# Mutations in a minibinder against a Halorientalis CBS domain-containing protein

The binder covered a surface formed by two helices and an adjoining loop, where exposed hydrophobic side chains were bordered by polar and charged ones. The target was the tRNA nucleotidyltransferase (CCA-adding enzyme)/CBS domain-containing protein from Halorientalis, possibly a single domain of it.

Target sequence: MNVESDVPVRECMSTPVETVATETSLVEAAQTMRNASISALVVMSEPRSIVTSTDFVDAVAKERDVTSLSTADISTAVVTTVEPDLPLTQAAATMTRHDSSHLPVAEAGELVGMLSKTDLARYQED

Starting binder, 90 residues: SSAQKKLAELLLELQKGEITVEEFIERLEEIAEEDISDEEREFVEMLIEFVKRKHKQGKFDPKKDIKQLGLAFWVKQGLDSAKEIFEENQ

Here is the predicted structure of the unmutated complex.
């Protein structure tokens, strides 16, 4: 399996990260995702959290009322990040190991981007 | 995509009562067997599981559940007609 093995994450990642408040409604968060054409948002909790489009689907599958929930209700705390210089092949392996579709990118303790499976797929098409 | 368009049309037909829940499930199963992306297939299979489960329990509410499904579909697939389905149930 050959993702371009020496290309760094920064070449493929989405920037800048889009953020929302913990109390932002899921309807409003969905609008933000669609307006920016992205599938993940950083939630400004402490520690930072992520909400993804898959989290919306999971919430519906669990029969939660997503029209009355906020981002804090379905987000997941950020515990694993990668650095912008990490090779894409290693980032892809990290996604697989953690069973995640999104990987936050941090530099000097700050989130600077987001790498998604879609980002990887788009890069391979070119 | 063609599959995204079909899904949005099915949601609207179900919302309007033009098809039954059983017909909706059958149409979703047909879409899941088409030549669609793995991501689209995963989403469609998740929809099928959700609707079958609630329907078997007698808990499927077309107005409420279509709103939930429309939001999830809009966010995941990005099709503007799915946004319209969600907003019209407000």
């Amino acid at each position: 399996m050959n993702v371009e093995s020496d290309v760094p994450v920064r070449e493929c990642m989405s920037t800048p990260v889009e953020t929302v408040a913990t109390e932002t409604s899921l309807v409003e968060a969905a609008q933000t995702m669609r307006n920016a054409s992205i599938s993940a948002l950083v939630v400004m909790s402490e520690p930072r959290s992520i909400v993804t489009s898959t989290d919306f689907v999971d919430a519906v599958a669990k029969e939660r009322d997503v029209t009355s929930l906020s981002t804090a209700d379905i987000s997941t705390a950020v515990v694993t990040t990668v650095e912008p210089d990490l090779p894409l092949t290693q980032a892809a392996a990290t996604m697989t190991r953690h069973d995640s579709s999104h990987l936050p990118v941090a530099e000097a303790g700050e989130l600077v981007g987001m790498l998604s499976k879609t980002d990887l797929a788009r890069y391979q098409e070119d | 995509s063609s599959a995204q368009k079909k899904l949005a049309e099915l949601l609207l037909e179900l919302q309007k009562g033009e098809i039954t829940v059983e017909e909706f499930i059958e149409r979703l199963e047909e879409i899941a067997e088409e030549d669609i992306s793995d991501e689209e297939r995963e989403f469609v299979e998740m929809l099928i599981e959700f609707v079958k489960r609630k329907h078997k329990q007698g808990k499927f509410d077309p107005k409420k559940d279509i709103k939930q499904l429309g939001l999830a579909f809009w966010v995941k697939q990005g099709l503007d007609s799915a946004k319209e389905i969600f907003e019209e149930n407000q």

All structures and binding effects were computed rather than measured. Each design was made from, and compared with, the best one so far, termed the parent.

## The target's loop and the adjacent helix

According to the prediction, the Gln57Lys variant bound about as well as the parent. In binder helix 3, both side chains only grazed target Glu63, so the added positive charge formed no salt bridge. The parent was retained.

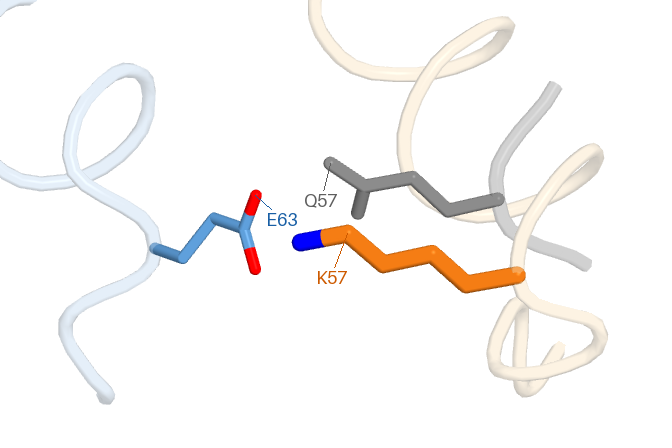
Gln57Lys near target Glu63, with the old side chain in gray, the new one in orange and target residues in blue. Dashes in these pictures mark polar contacts in a single prediction; some don't hold up in repeat predictions, and the text doesn't count them.

Ala72Ser pushed predicted binding downward. The alanine, in binder helix 4, had rested against target Val57, and the variant could not be placed on the target with confidence. A hydroxyl was probably a poor match for this nonpolar spot.

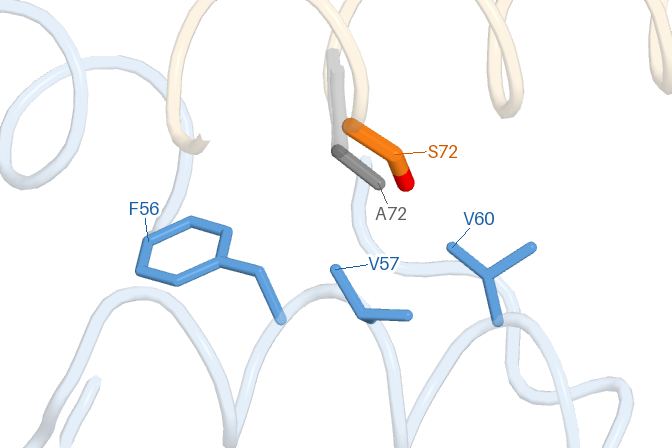
Ala72Ser with target Phe56, Val57 and Val60.

Ala72Gly was strongly unfavorable for modelled binding and likewise gave no reliable complex. Glycine removed the methyl group that met target Val57 and may also have loosened the helix.

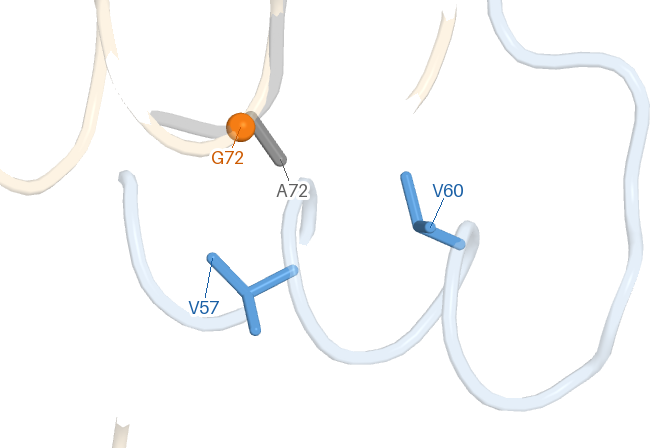
Ala72Gly with target Val57 and Val60.

The Gln68Asn variant was predicted to bind better than the parent and replaced it. In binder helix 4, glutamine had packed against target Val60 and Asp65 and hydrogen-bonded to Asp65 and the Val66 backbone. Asparagine kept these interactions and also packed against Val66, while binder Lys64 and Leu71 gained contacts with target Asp65 and Thr67, respectively. The shorter amide apparently let the helix sit closer to the loop.

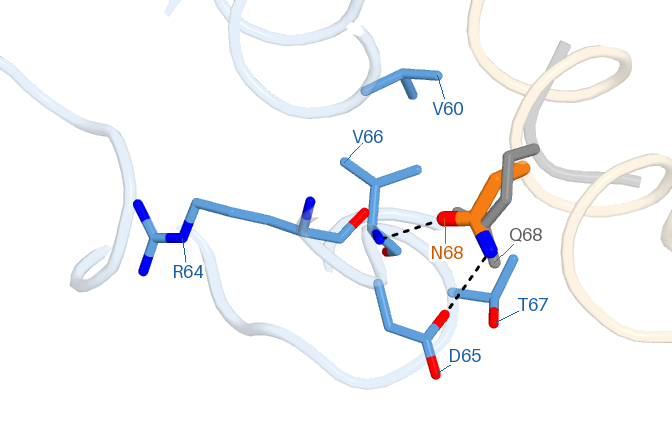
Gln68Asn with target Val60 and loop residues Arg64 to Thr67.

## The hydrophobic centre and its flanks

Val75Tyr drove computed binding sharply downward. The valine, in binder helix 4, had nestled among target Ala30, Met33, Ser53 and Phe56, with its backbone hydrogen-bonded to Arg34. No dependable pose emerged for tyrosine, whose ring was probably too large for this recess.

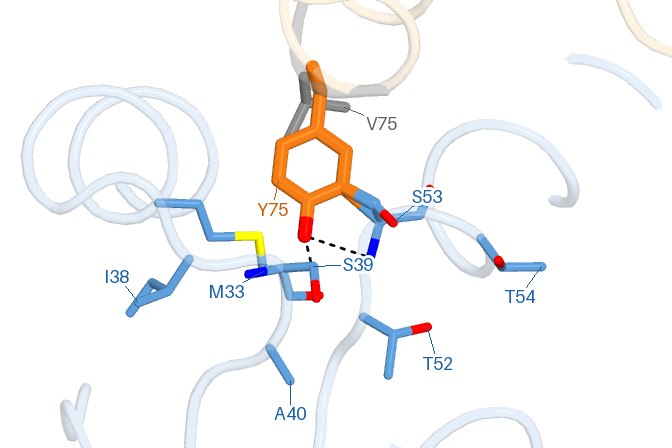
Val75Tyr with nearby target residues, including Met33, Ile38 and Ser53.

Met46Ala was unfavorable for predicted binding. From binder helix 3, methionine had reached target Ala61, whereas alanine made no lasting contact. Binder Phe50 picked up a contact with Ala61, but this apparently did not make up for the lost nonpolar bulk.

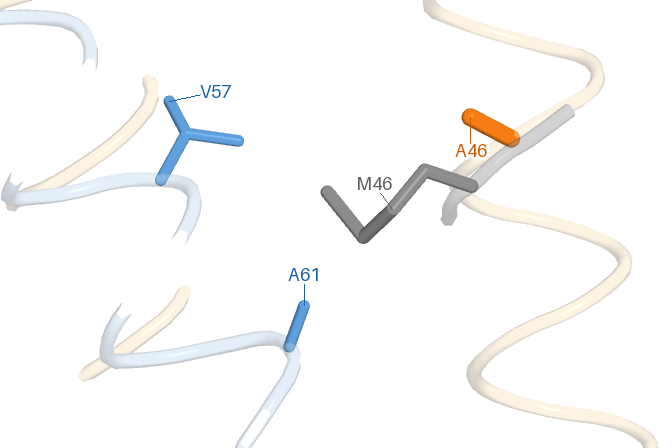
Met46Ala with target Val57 and Ala61.

Ala72Ser, now on the Asn68 parent, was again predicted to bind less well. Alanine had touched target Phe56 and Val57; serine kept only Val57, and the backbone of binder Val75 lost its hydrogen bond to target Arg34. This supported a preference for a small, nonpolar side chain here.

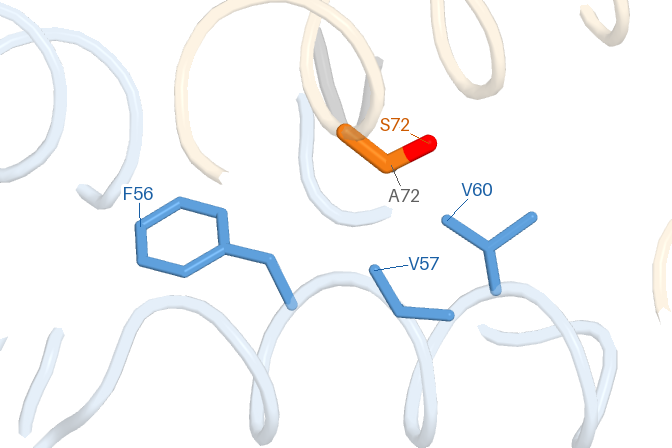
Ala72Ser in the Asn68 background, with target Phe56, Val57 and Val60.

Lys83Arg left modelled binding essentially unchanged and was not kept. The lysine, in binder helix 5, had merely brushed target Gln31, and arginine found no stable partner, consistent with a peripheral position.

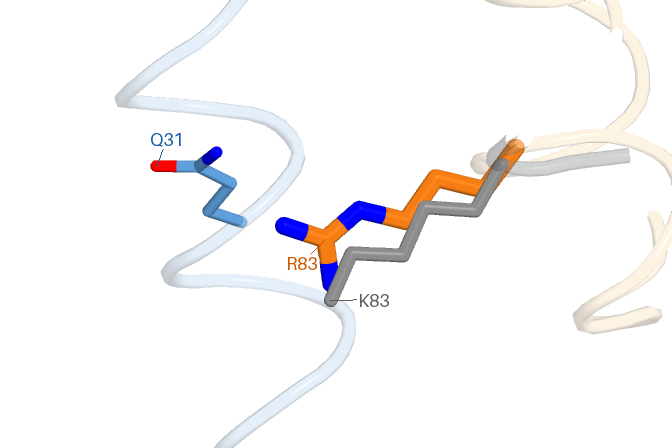
Lys83Arg near target Gln31.

Phe43Trp was roughly neutral for predicted binding, and the parent stood. Either ring packed from binder helix 3 against target Val57. The larger indole reached no additional residue, and binder Met46 lost its contact with target Ala61.

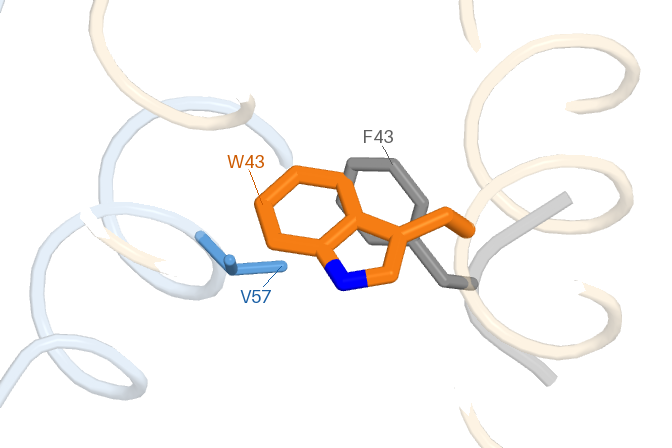
Phe43Trp with target Val57.

## The rims at target Arg34 and Glu63

According to the prediction, the Trp74Tyr variant bound better than the parent, and it was carried forward. Like tryptophan, tyrosine lay across target Ala30, Gln31 and Arg34 from binder helix 4. Arg34 exchanged its hydrogen bond to the backbone of binder Val75 for one to binder Gly78, and gained a salt bridge with binder Asp80. The smaller ring may have allowed the arginine to settle into this arrangement.

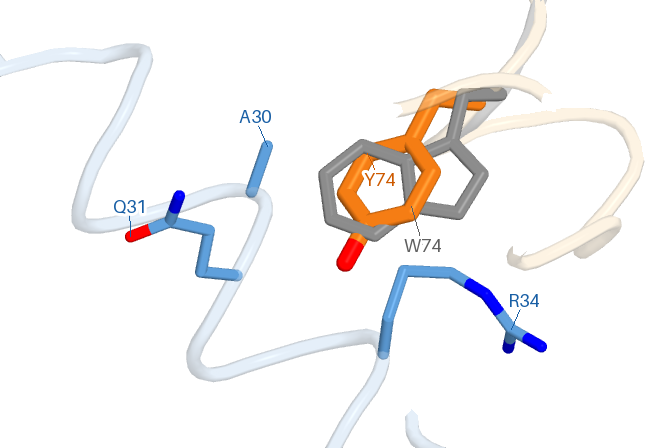
Trp74Tyr with target Ala30, Gln31 and Arg34.

Phe50Glu pushed predicted binding steeply downward. The phenylalanine, in binder helix 3, had covered target Val60 and Glu63. Glutamate touched Ala61 instead and brought its negative charge close to Glu63. Binder Arg53 also lost its hydrogen bond to the target Ala61 backbone, and binder Ala72 its contact with target Val57. Repulsion and lost hydrophobic cover probably both contributed.

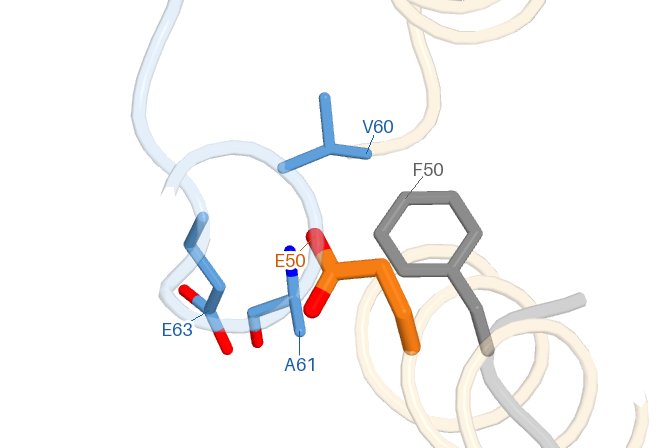
Phe50Glu with target Val60, Ala61 and Glu63.

## Along the loop and back to the centre

Lys67Val was unfavorable for computed binding. Both residues, in binder helix 4, only skimmed target Thr67, but binder Asn68 lost a hydrogen bond to the Thr67 backbone and binder Leu71 no longer packed against that residue. Binder Phe50 gained contact with target Ala61. Valine, a poorer helix former, may have disturbed how its neighbours met the loop.

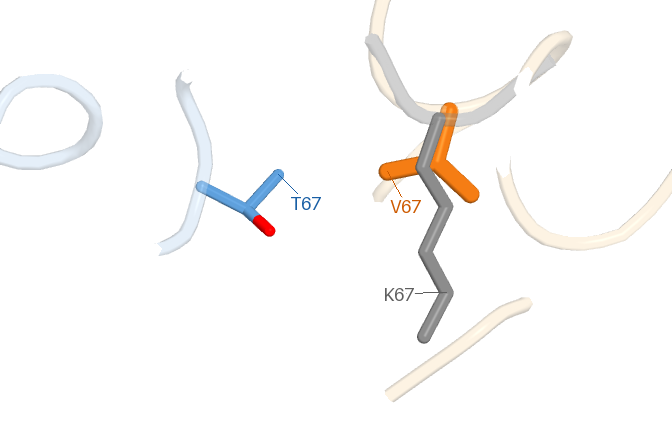
Lys67Val near target Thr67.

The Val75Gln variant was predicted to bind far worse than the parent, and its placement was uncertain. It put a longer, polar side chain where valine had fitted against target Ala30, Met33, Ser53 and Phe56. Together with the tyrosine result, this suggested that the recess required a compact hydrophobic residue.

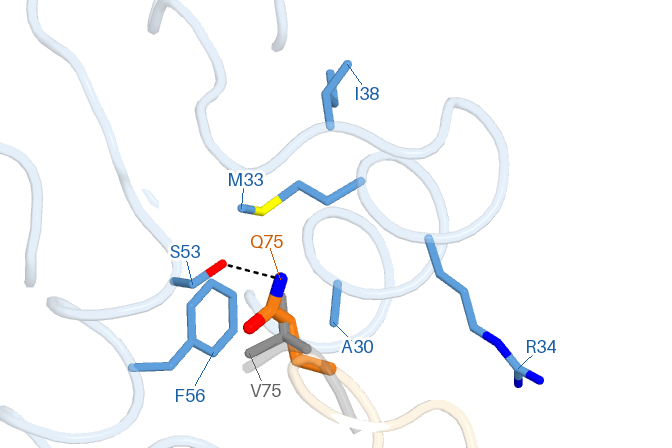
Val75Gln with surrounding target residues, including Ala30, Met33, Ser53 and Phe56.

Arg53Tyr lowered modelled binding. From binder helix 3, arginine had formed a salt bridge with target Glu63 and a hydrogen bond to the Ala61 backbone. The uncharged tyrosine supplied neither and hardly reached Glu63, which plausibly explained the decline.

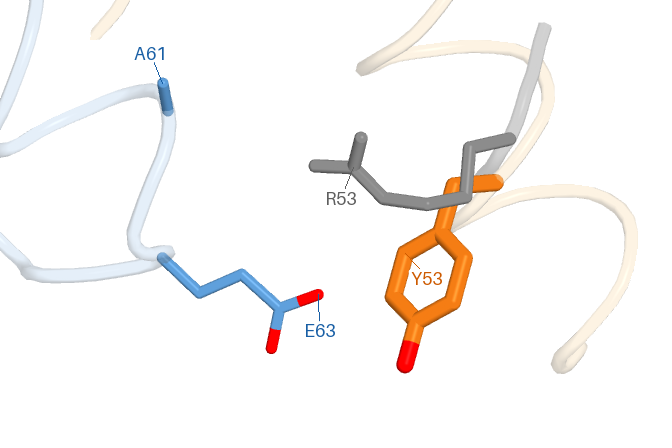
Arg53Tyr with target Ala61 and Glu63.

Lys67Asp was highly unfavorable for predicted binding. Aspartate, like lysine, made only glancing contact with target Thr67, so the contacts did not explain the result. Both replacements here removed a positive charge near the target's acidic loop and were less suited to a helix; reversing the charge may have added to the cost.

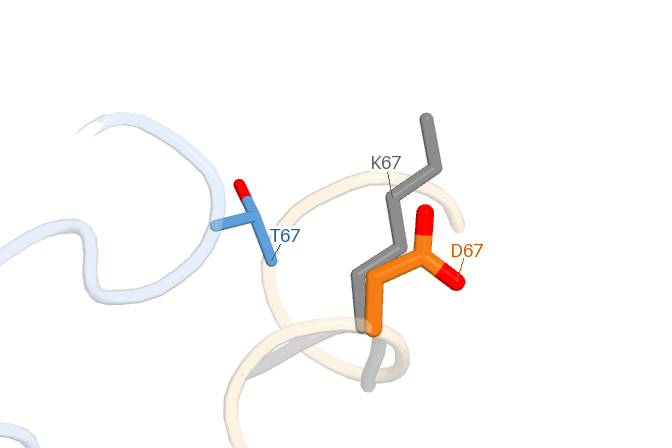
Lys67Asp near target Thr67.

According to the prediction, the Asn68Lys variant bound much worse than the parent, with no trustworthy pose. Asparagine had fitted against target Val60, Asp65 and Val66, hydrogen-bonding to Asp65 and the backbones of Val66 and Thr67. Although opposite in charge to Asp65, lysine was probably too long, and its side chain cannot accept hydrogen bonds as an amide does.

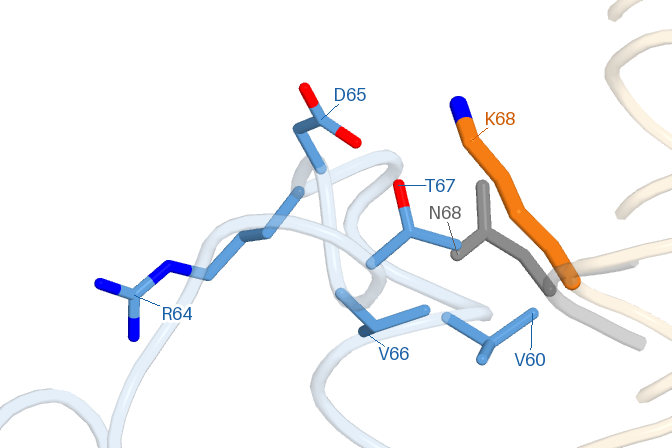
Asn68Lys with target Val60 and loop residues Arg64 to Thr67.

## The helical face around target Val57

Lys76Gln moved computed binding in neither direction appreciably and was not adopted. In binder helix 4, lysine had packed against target Ser53 and Val57 and hydrogen-bonded to Thr54. Glutamine kept the Val57 contact and bonded to Ser53 instead, while binder Ala72 gained contact with target Val60. One polar interaction seemingly stood in for another.

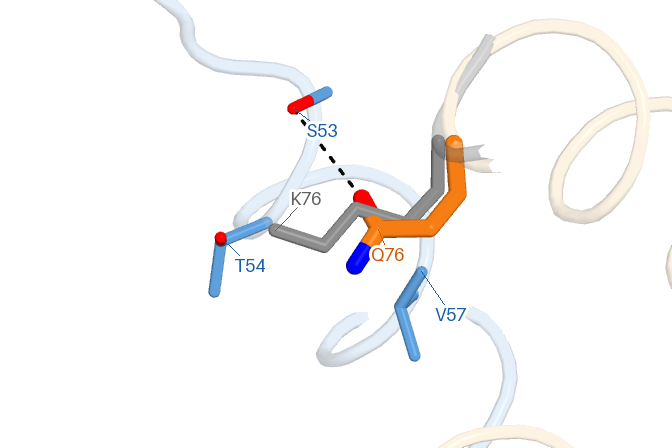
Lys76Gln with target Ser53, Thr54 and Val57.

Met46Phe was favorable for predicted binding and was kept. Methionine had contacted target Val57 and Ala61 in this parent; phenylalanine extended the packing to Val60, and binder Lys54 gained a salt bridge with target Glu63. Given the decline with alanine, a broad hydrophobic side chain appeared to suit this patch best.

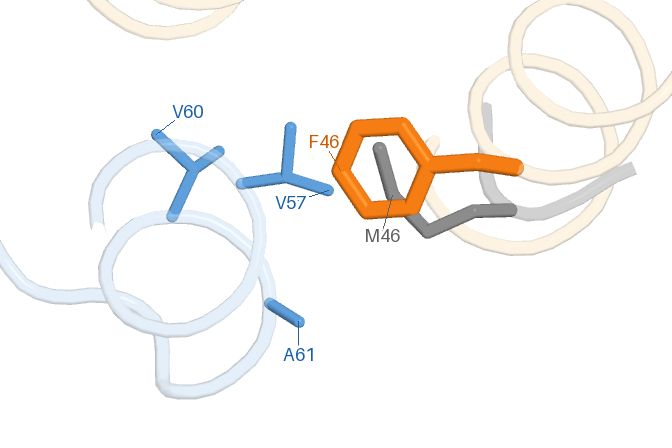
Met46Phe with target Val57, Val60 and Ala61.

## The interface as a whole

The best design carried Gln68Asn/Trp74Tyr/Met46Phe. It had a confidently modelled interface and was predicted to bind far better than the starting binder.

Final binder: SSAQKKLAELLLELQKGEITVEEFIERLEEIAEEDISDEEREFVEFLIEFVKRKHKQGKFDPKKDIKNLGLAFYVKQGLDSAKEIFEENQ

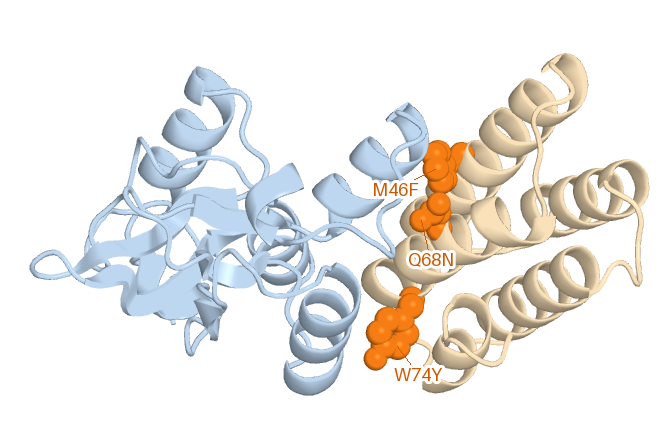
The final complex, with the target in pale blue, the binder in pale orange and the side chains that differ from the start as orange spheres.

The predictions favored aromatic cover over target Val57, Val60 and Ala61, supplied by binder Phe43, Phe46 and Phe50. Beside this, they favored compact nonpolar residues on binder helix 4: Ala72 against target Val57, and Val75 in the recess by target Met33 and Phe56. Binder Leu71 and Phe86 extended the hydrophobic contact to target Val27, although neither was varied.

At the rims, the predictions favored a short amide at binder position 68 to hydrogen-bond with the loop, tyrosine over tryptophan at 74 beside target Arg34, arginine at 53 opposite target Glu63, and lysine at 67. Binder positions 43, 57, 76 and 83 tolerated the single replacement tried at each. The changes to avoid, by the same predictions, were larger or polar residues at 75, serine or glycine at 72, lysine at 68, loss of bulk at 46, tyrosine at 53, valine at 67, and acidic residues at 50 or 67 near the target's acidic loop.